Interviewer: The surface this antibody Fv covers is an acidic patch on a GCN5-related N-acetyltransferase, made of a helical stretch and neighbouring loops and strands.

The target sequence is: MALEFLKHTGNPDDFFKILPVDWQEALQLVWEKGSATSEIFVLKEENKVIAGGILFKDITADMQFFKEEAQLLLASKSYYIGYLWVLEARRGEDLGSLWLKSLKQYYPDNYFWLTIEEEGLIRFYEKNNFKLSFEKECNSEKEWLLKSI

The starting antibody is: VH: DVQLQESGPSLVKPSQTLSLTCSVTGDSVTSRLWSWIRKFPGNRLEYMGYVPSWRSPRYNPSLKSRISITRDTSKNQYYLDLNSVTTEDTATYYCANGLGRYWGQGTLVTVSA VL: DIVLTQSPATLSVTPGNSVSLSCRASQSVMNFLHWYQQKSHESPRLLIKYARRRLSGIPSRFRGRGRGTRFRLSINSVETEDFGMYFCQQGNTWPVTFGGGTKLEIK

Co-folded model of the target and the binder:
Amino acid sequence: MALEFLKHTGNPDDFFKILPVDWQEALQLVWEKGSATSEIFVLKEENKVIAGGILFKDITADMQFFKEEAQLLLASKSYYIGYLWVLEARRGEDLGSLWLKSLKQYYPDNYFWLTIEEEGLIRFYEKNNFKLSFEKECNSEKEWLLKSI
Amino acid sequence: DVQLQESGPSLVKPSQTLSLTCSVTGDSVTSRLWSWIRKFPGNRLEYMGYVPSWRSPRYNPSLKSRISITRDTSKNQYYLDLNSVTTEDTATYYCANGLGRYWGQGTLVTVSA
Amino acid sequence: DIVLTQSPATLSVTPGNSVSLSCRASQSVMNFLHWYQQKSHESPRLLIKYARRRLSGIPSRFRGRGRGTRFRLSINSVETEDFGMYFCQQGNTWPVTFGGGTKLEIK
């Protein structure tokens, strides 16, 4: 059975329940507060969500390290990718890359951006047509902002 | 600022239901993941379960059908019911948010004949 | 369930010296590892989230490191208020689990 990429319009819990509990709590604050424009995209196999992520079109608390950059990017219709997650049993199958490629195919005229908290993820996103654009440090913690090419 | 306060009995007999209340101030009971965590004698912590705003509670499999977590938005409270208790359920019970940034004071519940 | 093994069980230290506490996971928890302090008759206090991120108000002498299965909490120049229990917790895989704790006590 082939993988299907689609915008999830049903109960968000179908995606949220595969996330770590820590991310589920963060999403309560982000999702309920002005998330009417946010869109969940999933990869399904035999009607089972195996990977997913959220496209944010408005400012959220997750963007706080890069608030000024976020305002400019969102105003230019470059949208934020958050909560990209692959089911643990399905890691190593390039599903994260497939999700990113599929999102660009779904919105071919838009650009995307994201932030990461682990330097090791820079290489992954660079292989997926993102470019490191900013690094900021606050309270001895670093975050990186990457933009799609 | 968010504050949590447990209330309920300190002594419960075996086979009865342990019922605890967590009162939430400074935030809505519907705005966060709210959880129950207990600490046994000997310092072992167990995450019992949680209730999110958008779906039904999720419970630690070790507690299976004995546990129920519910909420009352009009009172800004959420509750723990633990059925069919034994002396092995003796612990200090805490209410907390999902990541554990905010905790109640804890309440010691002893299960004894 | 993911088992978190903390070592040592007890660590005796003279104030002013530095210590390092270990937490090992039975399988990868990525960076979803958190550190709590609990003093006698108090509730747990979250110190470090996501392995390295210190909460606001936590002194800089507390530092977290690690990813995957091996994590450490360091306390540089231990102060008298630092004595108590320290627990690690993982939130990567349900159910959430805690380590058995390390007691930090005055030497």

How should we read the comparisons?

Designer: Every structure and every effect on binding here comes from computation, not measurement. Each candidate is built on the current lead and compared with it. Numbering runs sequentially along each chain, and residues not marked heavy-chain or light-chain are the target's.

Interviewer: What about light-chain F32Y with light-chain T93N? The phenylalanine rests against P20, D22, W23 and W85, and the threonine hydrogen-bonds to E88.

Designer: Predicted affinity falls, so neither is kept. The model cannot place this candidate reliably, leaving no contacts to explain why.

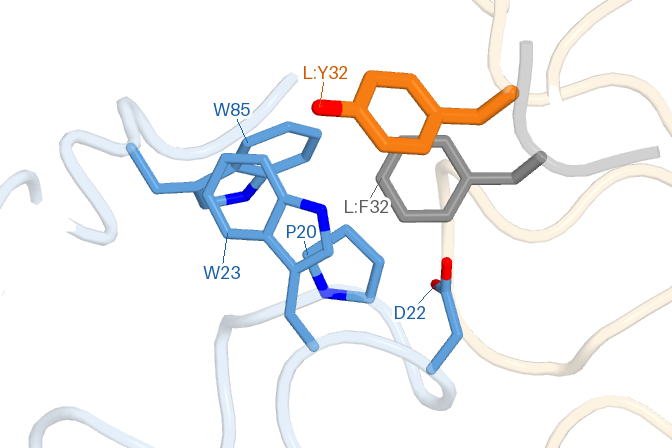
Light-chain F32Y beside P20, D22, W23 and W85, with the old side chain gray, the new one orange and target residues blue. Only one of the repeated predictions is pictured each time, with dashes for its possible hydrogen bonds; the description keeps to bonds found in a majority of the models.

Interviewer: And heavy-chain S53R, where a CDR-H2 serine hydrogen-bonds to Q28 and E32?

Designer: Predicted affinity holds level, and serine stays. Arginine forms a salt bridge with E32, but heavy-chain W54 loses contacts with D13 and Q24, perhaps cancelling the gain.

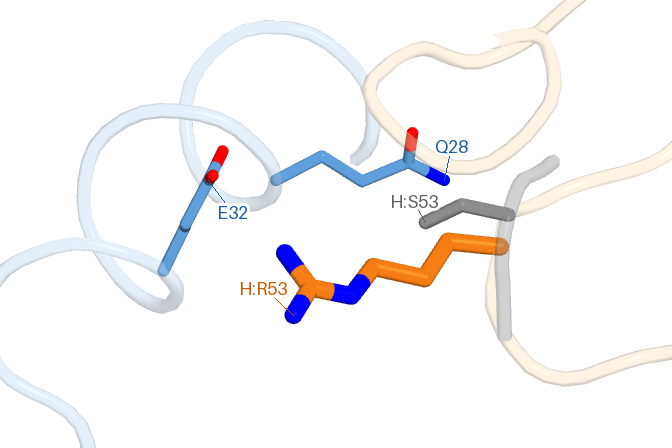
Heavy-chain S53R with Q28 and E32.

Interviewer: Take heavy-chain L33S with light-chain N92K. The CDR-H1 leucine lies against Q24 and E25, and the CDR-L3 asparagine hydrogen-bonds to E88.

Designer: The modelled interface improves greatly, making this the current lead. Serine only grazes E25 and Q28, while lysine pairs with E88 and makes a backbone hydrogen bond to V21. Light-chain G91 gains one to D22. Charge pairing and reduced crowding may both help, but their shares cannot be separated.

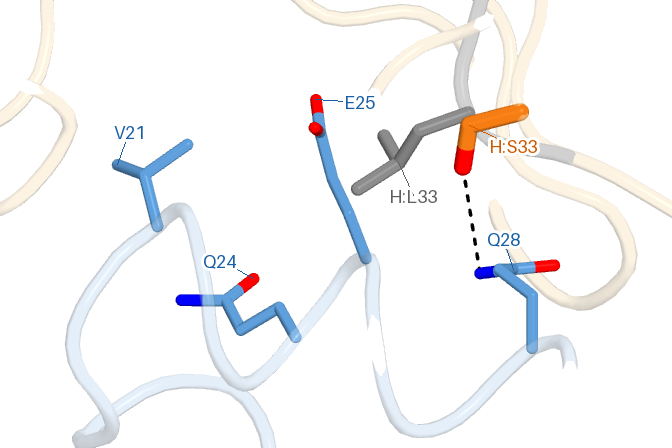
Heavy-chain L33S with Q24, E25 and Q28.

Interviewer: Light-chain R53, in CDR-L2, forms salt bridges with E117 and E143. What does light-chain R53I do?

Designer: It is expected to reduce affinity and is dropped. Isoleucine hardly reaches E117 and E141, and probably leaves this acidic cluster short of a countercharge.

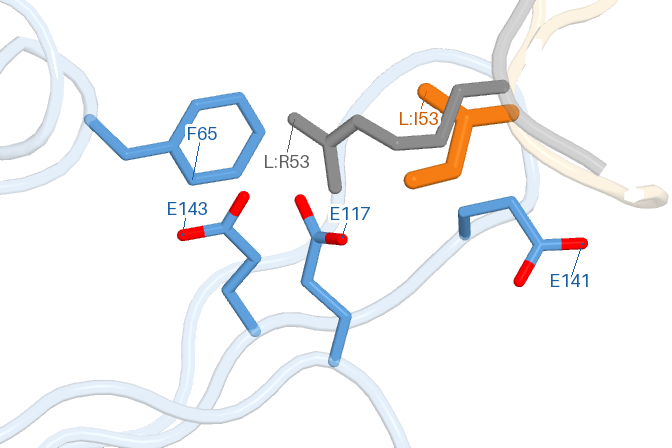
Light-chain R53I with E117, E141 and E143.

Interviewer: How about heavy-chain S31N with light-chain F32V? The serine brushes Q28, and the phenylalanine covers P20, D22, W23 and W85.

Designer: Predicted affinity falls sharply, so the current lead stands. Asparagine skims L29, while valine keeps only D22. Lost hydrophobic packing is a likely cause, though neither replacement is isolated.

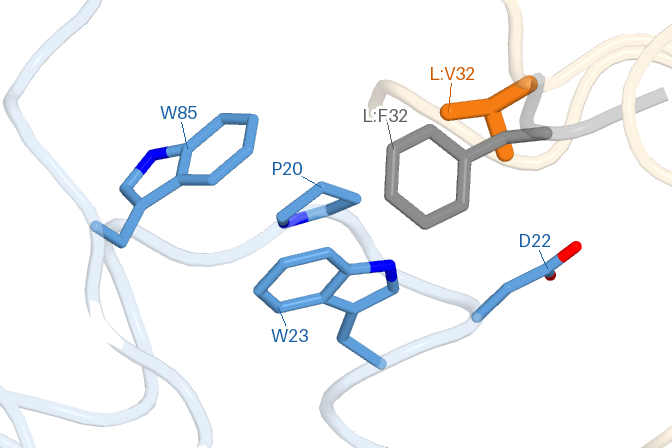
Light-chain F32V with P20, D22, W23 and W85.

Interviewer: And light-chain F32L, at that same CDR-L1 site?

Designer: Predicted affinity hardly moves, and phenylalanine stays. Leucine misses W85 but reaches P20, D22 and W23, apparently enough coverage without a ring.

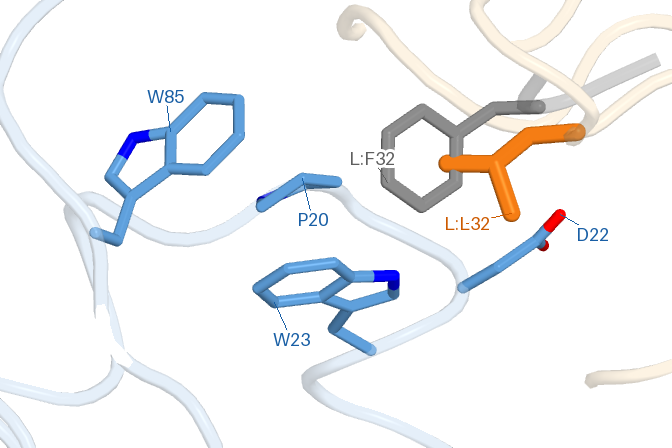
Light-chain F32L with P20, D22, W23 and W85.

Interviewer: What about light-chain R53K, replacing the arginine paired with E117 and E143?

Designer: The modelled interface is about as good, and arginine remains. Lysine keeps the E117 salt bridge and lies against E141, suggesting that positive charge matters more than exact shape.

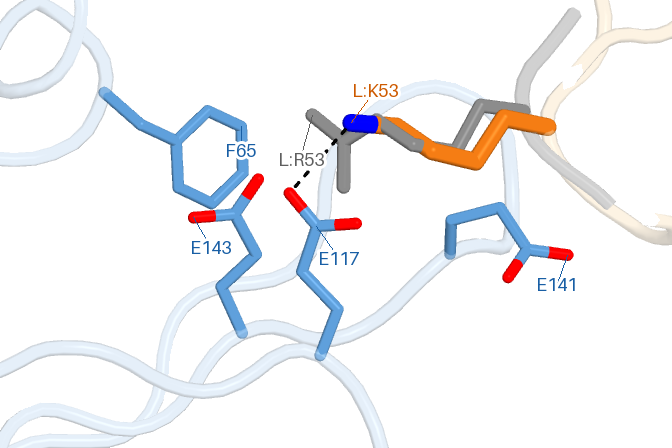
Light-chain R53K with E117, E141 and E143.

Interviewer: Heavy-chain R32 makes only glancing contact with Q28 and L29. What follows from heavy-chain R32Q?

Designer: Predicted affinity rises, and this becomes the current lead. Glutamine touches those residues just as lightly, so local contacts don't explain it. Elsewhere, light-chain R54 gains a hydrogen bond to S140.

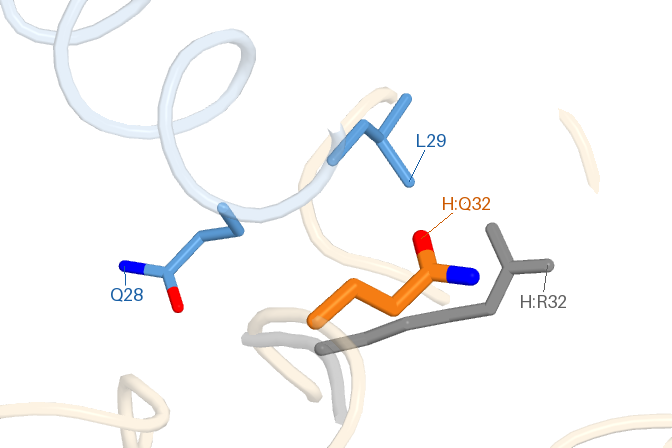
Heavy-chain R32Q with Q28 and L29.

Interviewer: Consider heavy-chain P52Y with light-chain K92F. The proline grazes Q28, and the lysine holds E88 and the V21 backbone.

Designer: Expected affinity is essentially unchanged, so neither carries forward. Tyrosine hydrogen-bonds to E25, while phenylalanine keeps the backbone bond and settles against P20 and W85. These additions may offset the lost salt bridge.

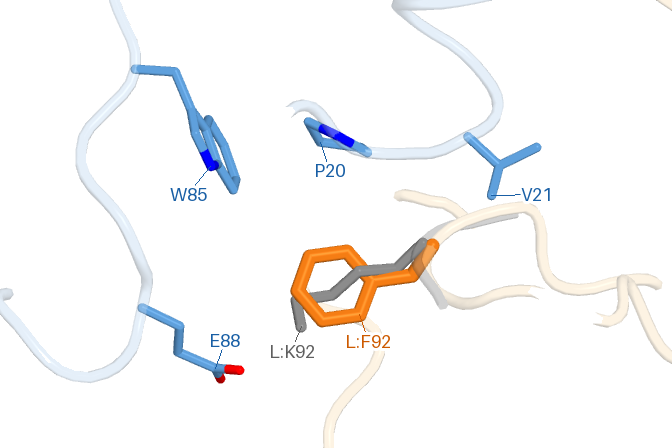
Light-chain K92F with P20, V21, W85 and E88.

Interviewer: And light-chain K92D alone, opposite E88?

Designer: The modelled interface deteriorates severely, and lysine stays. The V21 backbone bond survives, but aspartate puts negative charge near E88, probably turning attraction into repulsion.

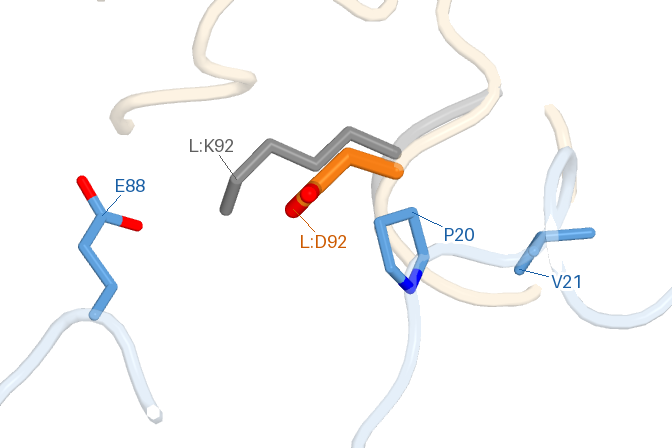
Light-chain K92D with P20, V21 and E88.

Interviewer: What does heavy-chain P52I do, where proline scarcely reaches Q28?

Designer: It is expected to enhance affinity and joins the current lead. Isoleucine fits against E25 and Q28, heavy-chain T30 gains a backbone hydrogen bond to Q28, and heavy-chain L99 shifts from E25 to A26. The loops plausibly sit more snugly on the helix.

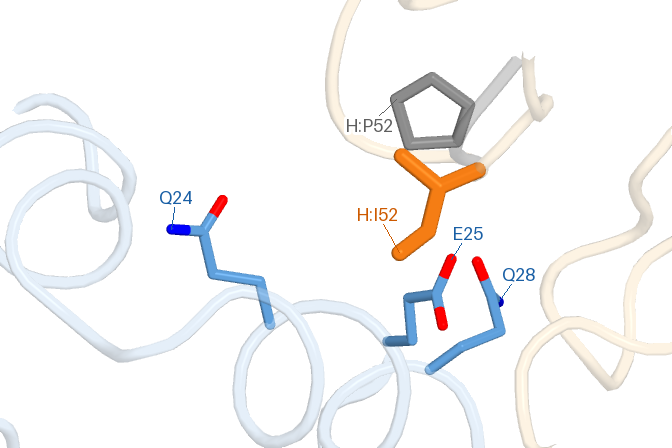
Heavy-chain P52I with Q24, E25 and Q28.

Interviewer: Take heavy-chain S53I with light-chain K92N. The serine hydrogen-bonds to Q28, and the lysine pairs with E88.

Designer: Predicted affinity falls, and both are dropped. Backbone bonds to Q28 and V21 persist, but the side-chain hydrogen bond and the salt bridge disappear. Either loss could be responsible.

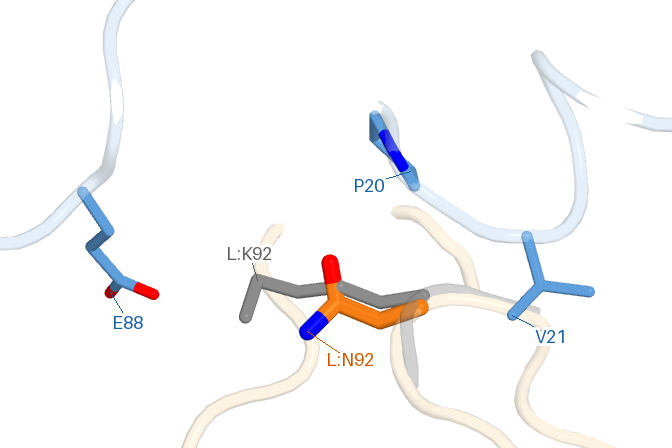
Light-chain K92N with P20, V21 and E88.

Interviewer: Heavy-chain S33 now rests against E25. How does heavy-chain S33I fare?

Designer: The modelled interface deteriorates, so serine stays. Isoleucine still meets E25, but heavy-chain Y50 loses its packing against E25 and heavy-chain L99 loses A26. The extra bulk may displace its neighbours.

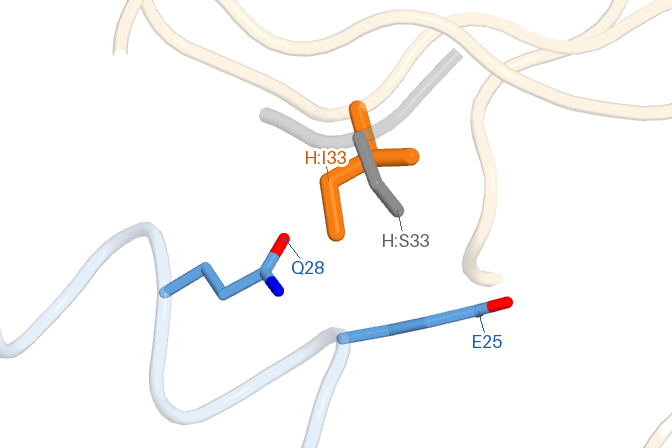
Heavy-chain S33I with E25 and Q28.

Interviewer: And heavy-chain S33T, at the same E25 contact?

Designer: Predicted affinity is steady, leaving the current lead in place. Threonine touches E25 and Q28, and seems small and polar enough to fit.

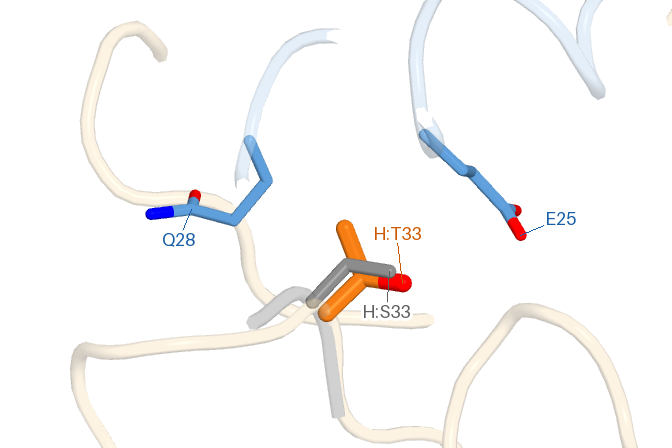
Heavy-chain S33T with E25 and Q28.

Interviewer: What about heavy-chain S53T with light-chain Y50E? The serine bonds to Q28, and the tyrosine leans on D22.

Designer: Little changes in predicted affinity, and neither is adopted. Threonine hydrogen-bonds to both Q28 and E32, while glutamate gives up D22 and approaches the like-charged E117. A gain may be masking a penalty.

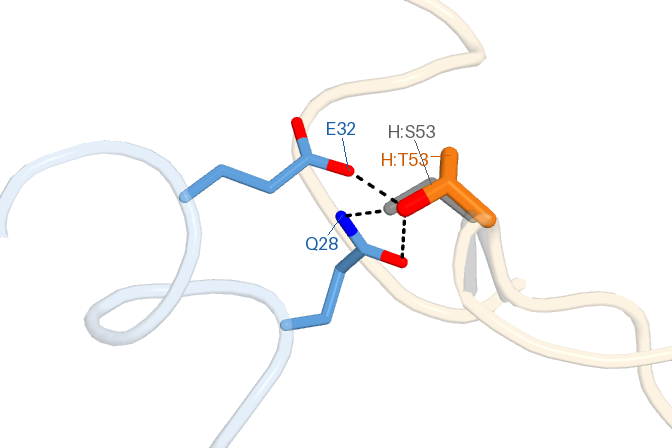
Heavy-chain S53T with Q28 and E32.

Interviewer: Heavy-chain R55 makes a salt bridge with D13 and a hydrogen bond to Q24. What happens with heavy-chain R55F?

Designer: This replacement is expected to reduce affinity, so arginine stays. Phenylalanine contacts P12, D13, F16 and Q28, but that packing apparently cannot repay the lost polar bonds.

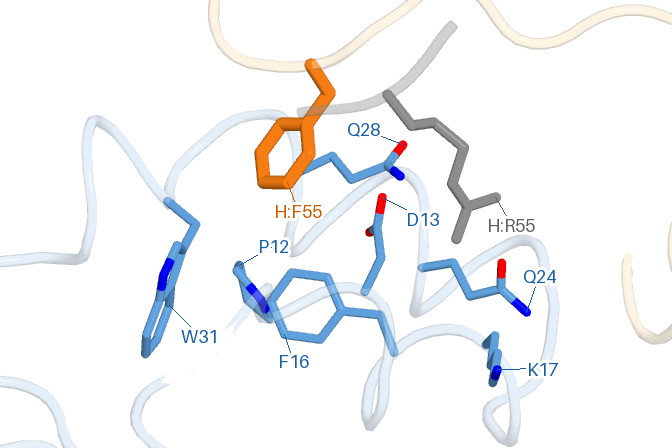
Heavy-chain R55F with P12, D13, F16, Q24 and Q28.

Interviewer: And light-chain F32Y by itself, where the ring meets P20, D22, W23 and W85?

Designer: Predicted affinity falls, and phenylalanine remains. Tyrosine touches the same residues, so the contacts offer no explanation. Burying its hydroxyl might be costly.

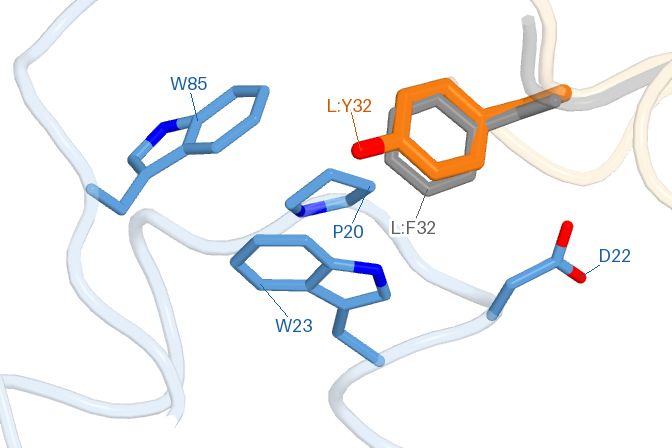
Light-chain F32Y with P20, D22, W23 and W85.

Interviewer: Which design comes out best overall?

Designer: The one carrying heavy-chain R32Q, L33S and P52I with light-chain N92K. Its predicted affinity is far above the starting antibody's, and its interface is modelled with confidence.

Its sequence is: VH: DVQLQESGPSLVKPSQTLSLTCSVTGDSVTSQSWSWIRKFPGNRLEYMGYVISWRSPRYNPSLKSRISITRDTSKNQYYLDLNSVTTEDTATYYCANGLGRYWGQGTLVTVSA VL: DIVLTQSPATLSVTPGNSVSLSCRASQSVMNFLHWYQQKSHESPRLLIKYARRRLSGIPSRFRGRGRGTRFRLSINSVETEDFGMYFCQQGKTWPVTFGGGTKLEIK

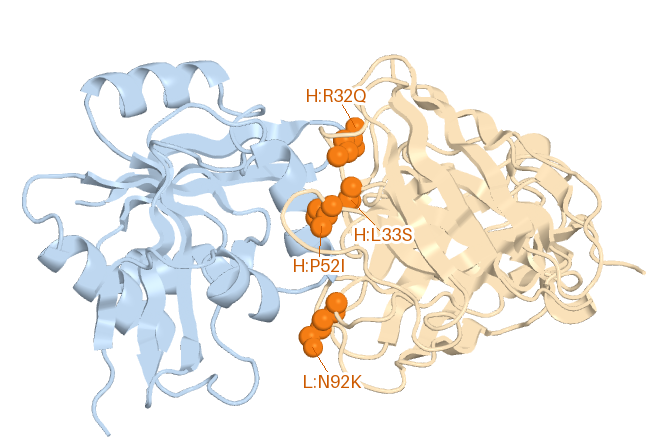
The final complex, with the target pale blue, the antibody pale orange and side chains that differ from the start as orange spheres.

Interviewer: So what does this target want from a binder?

Designer: The predictions favor positive charges facing its acidic residues: heavy-chain R55 at D13, arginine or lysine at light-chain 53 near E117, and light-chain K92 at E88. Phenylalanine is tolerated at light-chain 92, at least alongside heavy-chain P52Y. The patch around P20 and W23 suits phenylalanine or leucine at light-chain 32, beside the backbone bonds from CDR-L3 to V21 and D22.

Along E25 and Q28, the models prefer isoleucine at heavy-chain 52, serine or threonine at heavy-chain 33, and glutamine over arginine at heavy-chain 32, with a polar residue probably best at heavy-chain 53. They argue against an acid facing E88, hydrophobic replacements for the arginines at light-chain 53 and heavy-chain 55, hydrophobic bulk at heavy-chain 33, and tyrosine or probably valine at light-chain 32.